Student: One loop tyrosine stands out on this target, a DUF4189 domain-containing protein from Alphaproteobacteria, because both chains of the starting antibody Fv close around it.

The target sequence is: MTLLVLLASLYVAPNAWAVGAIAIDDQMGDDEPAYGVAVGEDNKRSAKKAALRYCRQNGGSNCRFIVWFETCGAVAVSKDYYGYGYGRTKAKATADALNMCDSNECNIVSAECE

The starting Fv is: VH: QVQLQESGPGLVAPSQSLSITCTVSGFSLTSYDVNWVRQPPGKGLEWLGMIRYSGETSYNSALKSRLSISKDNSKSQVFLKMNSLHTDDTARYYCARGNRLIIAYWGQGTTLTVSS VL: DIVLTQSPASLSASVGETVTITCRASGNVKMKLAWYQQKQGKSPQLLVYYAHLLADGVPSRFSGSGSGTQYSLKINSLQPEDFGSYYCQHFRITPFTFGGGTKLEIK

Modelled complex:
């Protein structure tokens, strides 16, 4: 007697309204900027709060909200500059962050997608 | 509380040298840059130069041969020197704190008049 | 050296109007551009940095935009305290030059 096991798949639908946010503290003196990139939040308010919290957890005491995003967000830093980016793909987000940072020493320090 | 205060001679004769001191408080000169900016009466802002937290300096290209910026980190003082003064150097001189190259905190400025 | 050209040099407007001031760079400044407000007899104050980020305490009626060589500062619903002079500055490559300024006067 062969028992057919029904696979109860947990359907995780994409959250069509998931919201991300970026926060930065650039008042760190000669230290690197602190930053927070949040994804997977239900609304703009919770995304902003999460990004600010992550920025504080990364050492920022003067964190500022930068931008909301829908899909992917990224932050790049160098000695003197920083940049951020967002877009439909990680590649677009990271390219825009590096372009804004615009230094040979720029590195992606965070890149997060929904 | 971040503060910058300029102190200078007020009146100087042509061909002499200028020395202005910027005294800072509320931050360390080993962590932040200081910029110098001037403004002739009724005219716009002109960037003169900066000294980085590391001690590295950069200057306005047209004035470079006449300018020197230095600092004493332990005294919290930054110094602007300018040689061979001309009446066109009459202006209000500001020092201002930069952070990652962005100027956000300005002193009140000190007026220099170059006149016989 | 990168030269910044502001326009207009002078502007008259009424309270409640929206005004736009432009800053054109002779080379690409890659959004490393700041805007300052200077009221008569006072030191300049930072309004905008990285072309569009508002400095702490700046009202949301101010906004910056642009990229490459073309940048703008917009003031919505002009208030009496907004009159004064406005300067752009870049911070990409030394010297960190200022624009020539825009004087905003009440009509």

What surrounds that tyrosine?

Tutor: It is Y81, in the loop that also carries S78, K79 and D80. Nearby are Y82 and Y84 on a strand, M100 and C101 in a helix, and an acidic loop running from D26 to P33. Target residues have no prefix, while H: and L: mark the binder's heavy and light chains, each numbered sequentially. Every structure and every effect on binding here is computed, and none is measured.

Student: The first candidate is H:L101I/L:R92P. Is it beneficial, detrimental or neutral?

Tutor: Strongly detrimental, by prediction. In the parent sequence, H:L101 in CDR-H3 rests against D80 and Y81, while L:R92 in CDR-L3 forms a salt bridge with D102 and a backbone hydrogen bond to Y81. The candidate has no reliable placement. Proline removes the charge and constrains the backbone, and isoleucine changes the branching, but their effects cannot be separated.

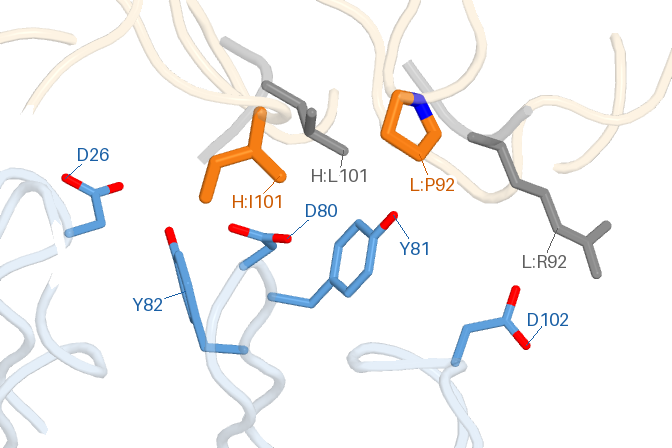
H:L101I/L:R92P near D80, Y81 and D102, with old side chains in gray, new ones in orange and target residues in blue. Each close-up shows one of several predicted models, with close polar atoms joined by dashes; the discussion ignores those that don't recur across predictions.

Student: Should H:L101Y/L:Y50I bind worse than the parent sequence?

Tutor: Yes, it is predicted to bind far worse. L:Y50 in CDR-L2 lies against Y82 and M100 and hydrogen-bonds to the Y82 backbone, which an isoleucine side chain cannot do. Meanwhile, a bulky ring replaces the leucine beside D80 and Y81. No dependable complex emerges, and either edit could be responsible.

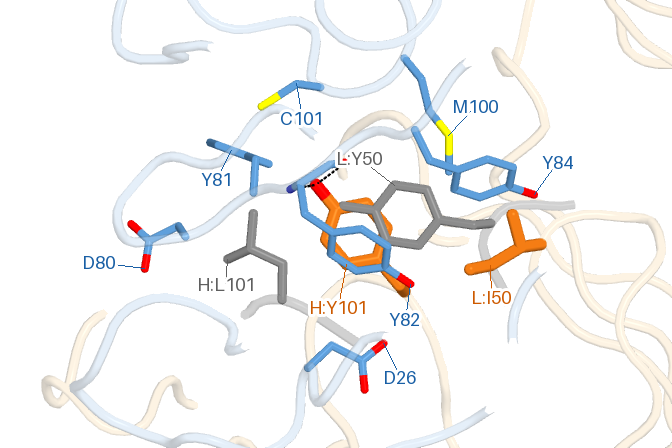
H:L101Y/L:Y50I with D80, Y81, Y82 and M100.

Student: What does H:A104R do to complex formation?

Tutor: It is predicted to favor it. The CDR-H3 alanine has no consistent contact, whereas arginine reaches D26 for a salt bridge and lies along Q27. H:N99 also gains a hydrogen bond to the M28 backbone. A long, positive side chain seems well suited to this acidic loop, and the edit joins the parent sequence.

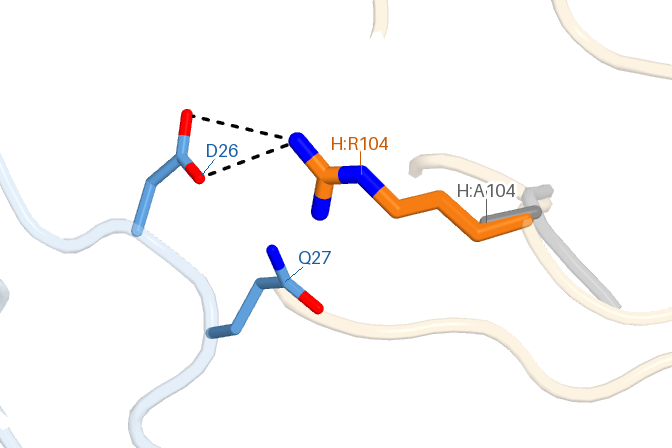
H:A104R beside D26 and Q27.

Student: Does L:Y50A help or hurt?

Tutor: It is expected to hurt badly. Alanine has neither the ring that covers Y82 and M100 nor the hydroxyl for bonding to the Y82 backbone, and the Fv finds no convincing position. This edit stands alone, so the tyrosine evidently matters, though its two roles are removed together.

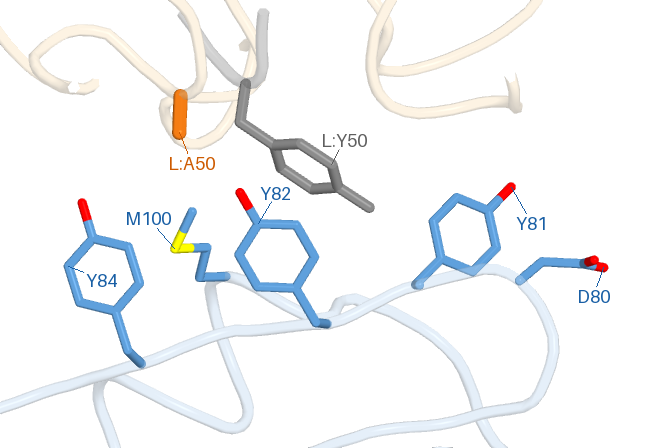
L:Y50A with Y81, Y82, Y84 and M100.

Student: Is L:Y50L an improvement or a regression?

Tutor: A large predicted regression. Leucine offers more hydrophobic bulk than alanine, yet the modelled complex is again uncertain. That bulk alone apparently cannot replace a flat ring with a hydrogen-bonding tip beside Y82 and M100.

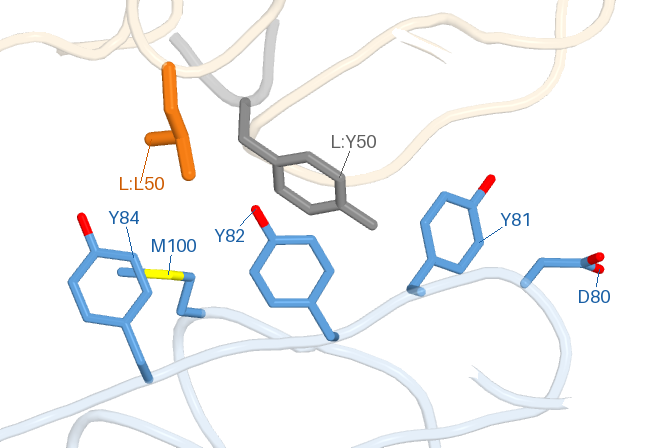
L:Y50L with Y81, Y82, Y84 and M100.

Student: Does H:S31T/L:K32P weaken or strengthen the association?

Tutor: It weakens the predicted association greatly, leaving no trustworthy arrangement. H:S31 in CDR-H1 bonds to D30 backbone to backbone, which threonine could in principle preserve. L:K32 in CDR-L1 runs along Y81 and hydrogen-bonds to the backbone of M100 and C101. Proline lacks that reach and the amino group, making it the likelier cause, although the pair does not prove it.

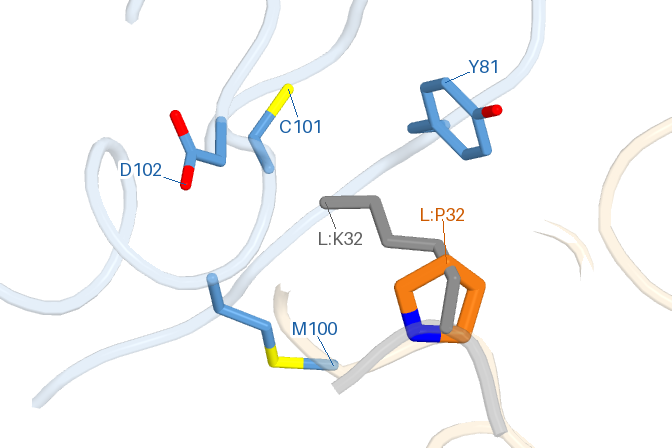
L:K32P laid onto the earlier design's pose, with Y81, M100, C101 and D102.

Student: Which label fits L:M31F: beneficial, detrimental or neutral?

Tutor: Beneficial, according to the prediction. The CDR-L1 methionine makes no lasting contact, while phenylalanine settles against M100. Aromatic rings pair well with methionine, and the added nonpolar contact plausibly explains the gain. The parent sequence now carries H:A104R/L:M31F.

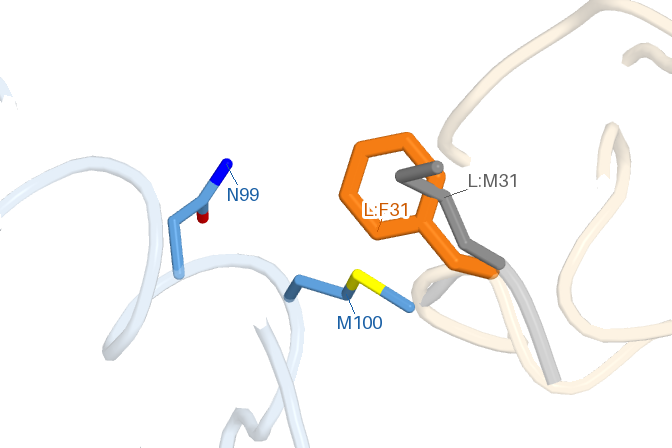
L:M31F next to N99 and M100.

Student: Would H:Y53R/L:K32M bind worse than that parent sequence?

Tutor: Yes, it is expected to bind much worse, and its position on the target is unresolved. H:Y53 in CDR-H2 leans on D30, where arginine looks reasonable by charge. Methionine keeps much of the length of L:K32 but cannot donate its hydrogen bonds to M100 and C101. Both candidates lacking this lysine fare poorly, which suggests it matters, but each includes another edit.

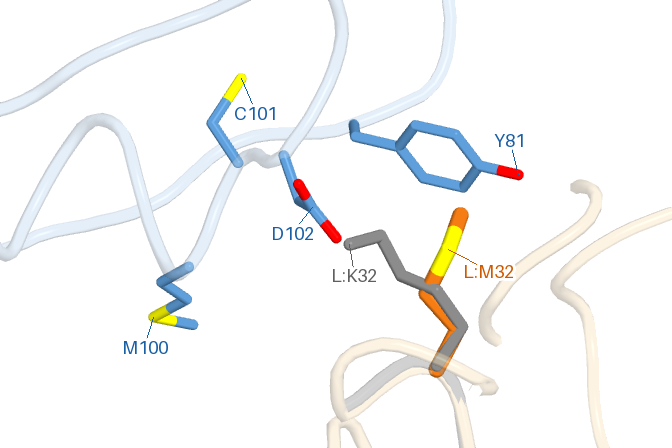
L:K32M laid onto the earlier design's pose, with Y81, M100, C101 and D102.

Student: How does H:Y53S affect complex formation?

Tutor: It is predicted to leave it about the same. Serine trades the ring's contact with D30 for a hydrogen bond to that residue. Elsewhere, L:R92 takes over the D102 salt bridge from L:K30, and H:N99 loses its contact with Q27. The ring seems dispensable here, but with no clear gain the parent sequence stays.

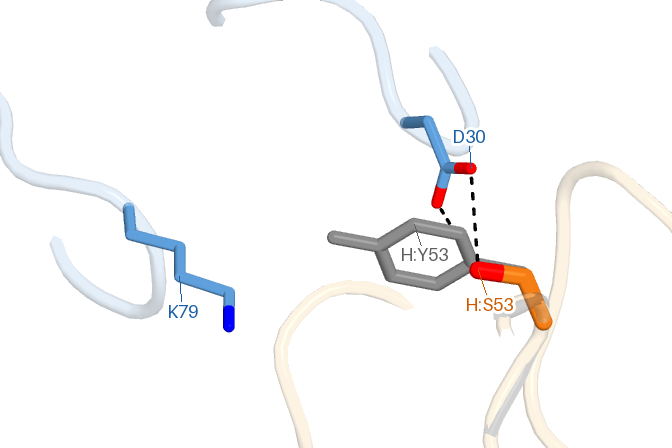
H:Y53S with D30 and K79.

Student: Does L:Y50F help or hurt?

Tutor: It hurts predicted binding severely. Phenylalanine still sits against Y82 and M100, but the hydrogen bond to the Y82 backbone is gone. Since only the hydroxyl is removed, that bond appears to be crucial. This also fits the alanine, leucine and isoleucine candidates, none of which can supply it.

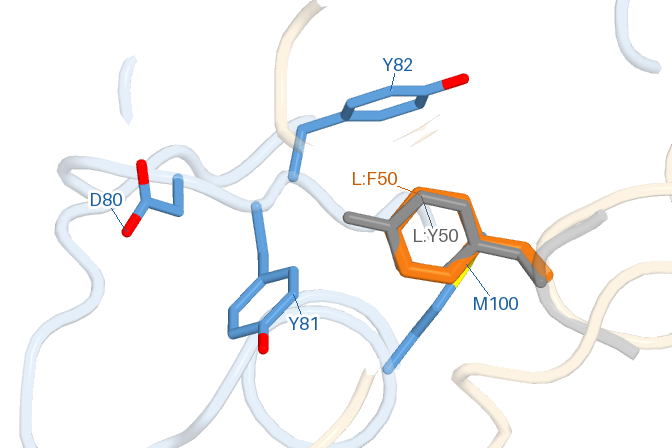
L:Y50F with Y81, Y82 and M100.

Student: Is H:R100A an improvement or a regression?

Tutor: A major regression in predicted binding. This CDR-H3 arginine touches P33 and D80 and hydrogen-bonds to the backbone of S78, K79 and Y81. Alanine touches D80 and Y81 but makes none of those bonds. H:N99 also loses its contacts with Q27 and M28, and gains elsewhere, such as H:L101 meeting Y82, do not compensate. The arginine probably anchors the loop by offering several hydrogen-bond donors at once.

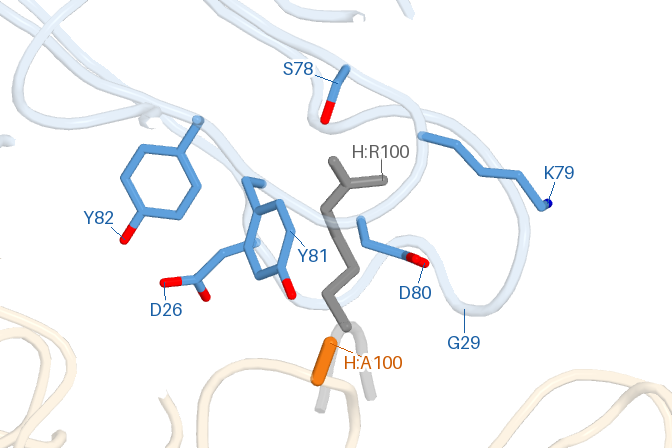
H:R100A with S78, K79, D80 and Y81.

Student: Does H:R52K weaken or strengthen the association?

Tutor: It is predicted to weaken it. H:R52 in CDR-H2 forms a salt bridge with D80 while sitting close to the like charge of K79. Lysine keeps the bridge and avoids that close approach, so the local contacts do not explain the decline. Farther away, L:K30 loses some contact with D102. Arginine's broader charged group may simply fit D80 better.

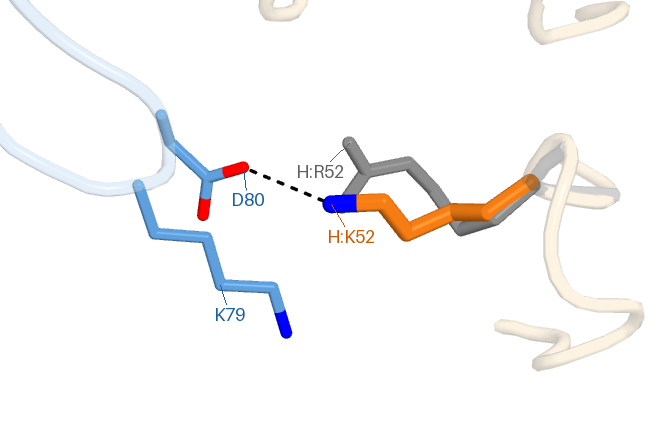
H:R52K near K79 and D80.

Student: Is H:R52Y beneficial, detrimental or neutral?

Tutor: Highly detrimental in the prediction, with no credible docking. Tyrosine cannot form the salt bridge with D80. Since lysine costs less, I infer that positive charge is the main requirement here, with arginine its better form.

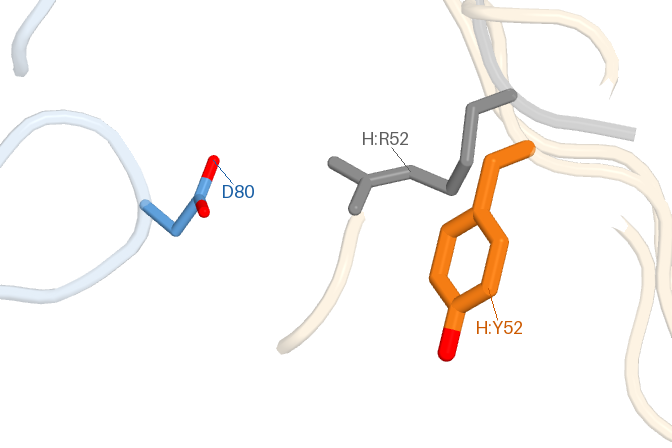
H:R52Y beside D80.

Student: Should H:S31R/L:A55E bind worse than the parent sequence?

Tutor: No, it is predicted to bind better. H:R31 keeps the backbone bond to D30 and adds salt bridges with D30 and D31, a hydrogen bond to the M28 backbone and contact with G29. In CDR-L2, L:A55 only grazes R64, on a target strand, whereas glutamate forms a salt bridge with it. L:D56 also comes to rest against R64. In exchange, H:Y32 loses a hydrogen bond to G29, and L:Y49 lets go of D26. Both edits pair opposite charges, so neither can take sole credit, and both enter the parent sequence.

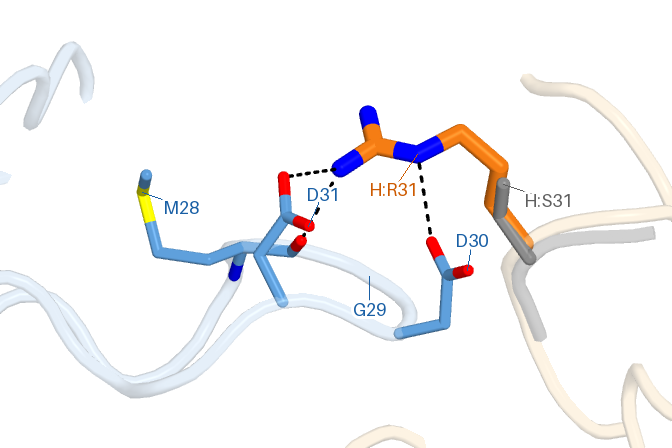
H:S31R with M28, G29, D30 and D31.

Student: What does L:D56E do to complex formation?

Tutor: It is predicted to leave it essentially unaffected. Aspartate and glutamate both lie against R64 and form a salt bridge with it. L:L53 gains contact with I66, without a clear benefit. Either acid seems able to reach, and the parent sequence keeps aspartate.

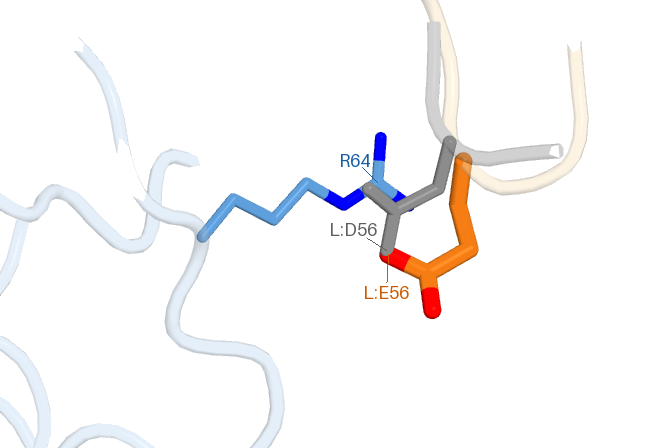
L:D56E beside R64.

Student: Which design comes out best overall?

Tutor: The one carrying H:S31R/H:A104R/L:M31F/L:A55E. It is predicted to bind far better than the starting Fv, with a confidently modelled interface.

Its sequence is: VH: QVQLQESGPGLVAPSQSLSITCTVSGFSLTRYDVNWVRQPPGKGLEWLGMIRYSGETSYNSALKSRLSISKDNSKSQVFLKMNSLHTDDTARYYCARGNRLIIRYWGQGTTLTVSS VL: DIVLTQSPASLSASVGETVTITCRASGNVKFKLAWYQQKQGKSPQLLVYYAHLLEDGVPSRFSGSGSGTQYSLKINSLQPEDFGSYYCQHFRITPFTFGGGTKLEIK

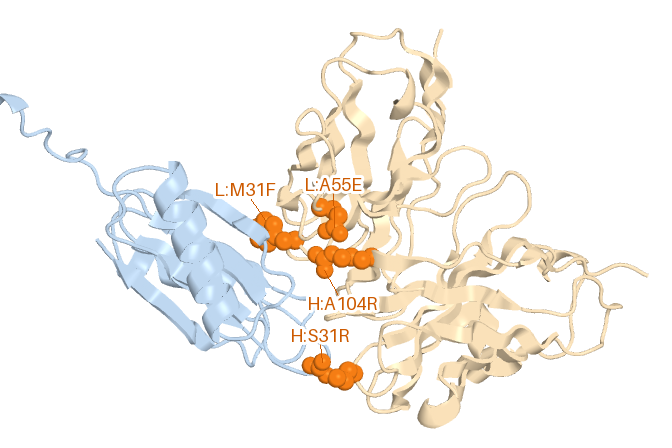
The whole final complex, with the target in pale blue, the binder in pale orange and the side chains that differ from the start as orange spheres.

Student: So what does this target want from a binder?

Tutor: The predictions favor side chains that hydrogen-bond to its backbone around Y81, especially arginine at H:100 for S78, K79 and Y81, and tyrosine at L:50 for Y82. They also favor arginine at H:52 facing D80. Lysine at L:32, reaching M100 and C101, and H:L101 and L:R92 beside Y81 look worth keeping, though that evidence comes only from paired edits.

Around this core, they favor an aromatic ring at L:31 against M100 and complementary charges. That means arginine at H:104 for D26 and, as a pair, arginine at H:31 for D30 and D31 with glutamate at L:55 for R64. There is latitude at H:53, which accepts tyrosine or serine, and at L:56, which accepts either acid.

They argue against truncating H:R100, removing the charge at H:52 and, less certainly, placing proline at the light-chain contacts with Y81. Even conservative swaps need caution, since L:Y50F and H:R52K keep much of the original chemistry and still lower predicted binding.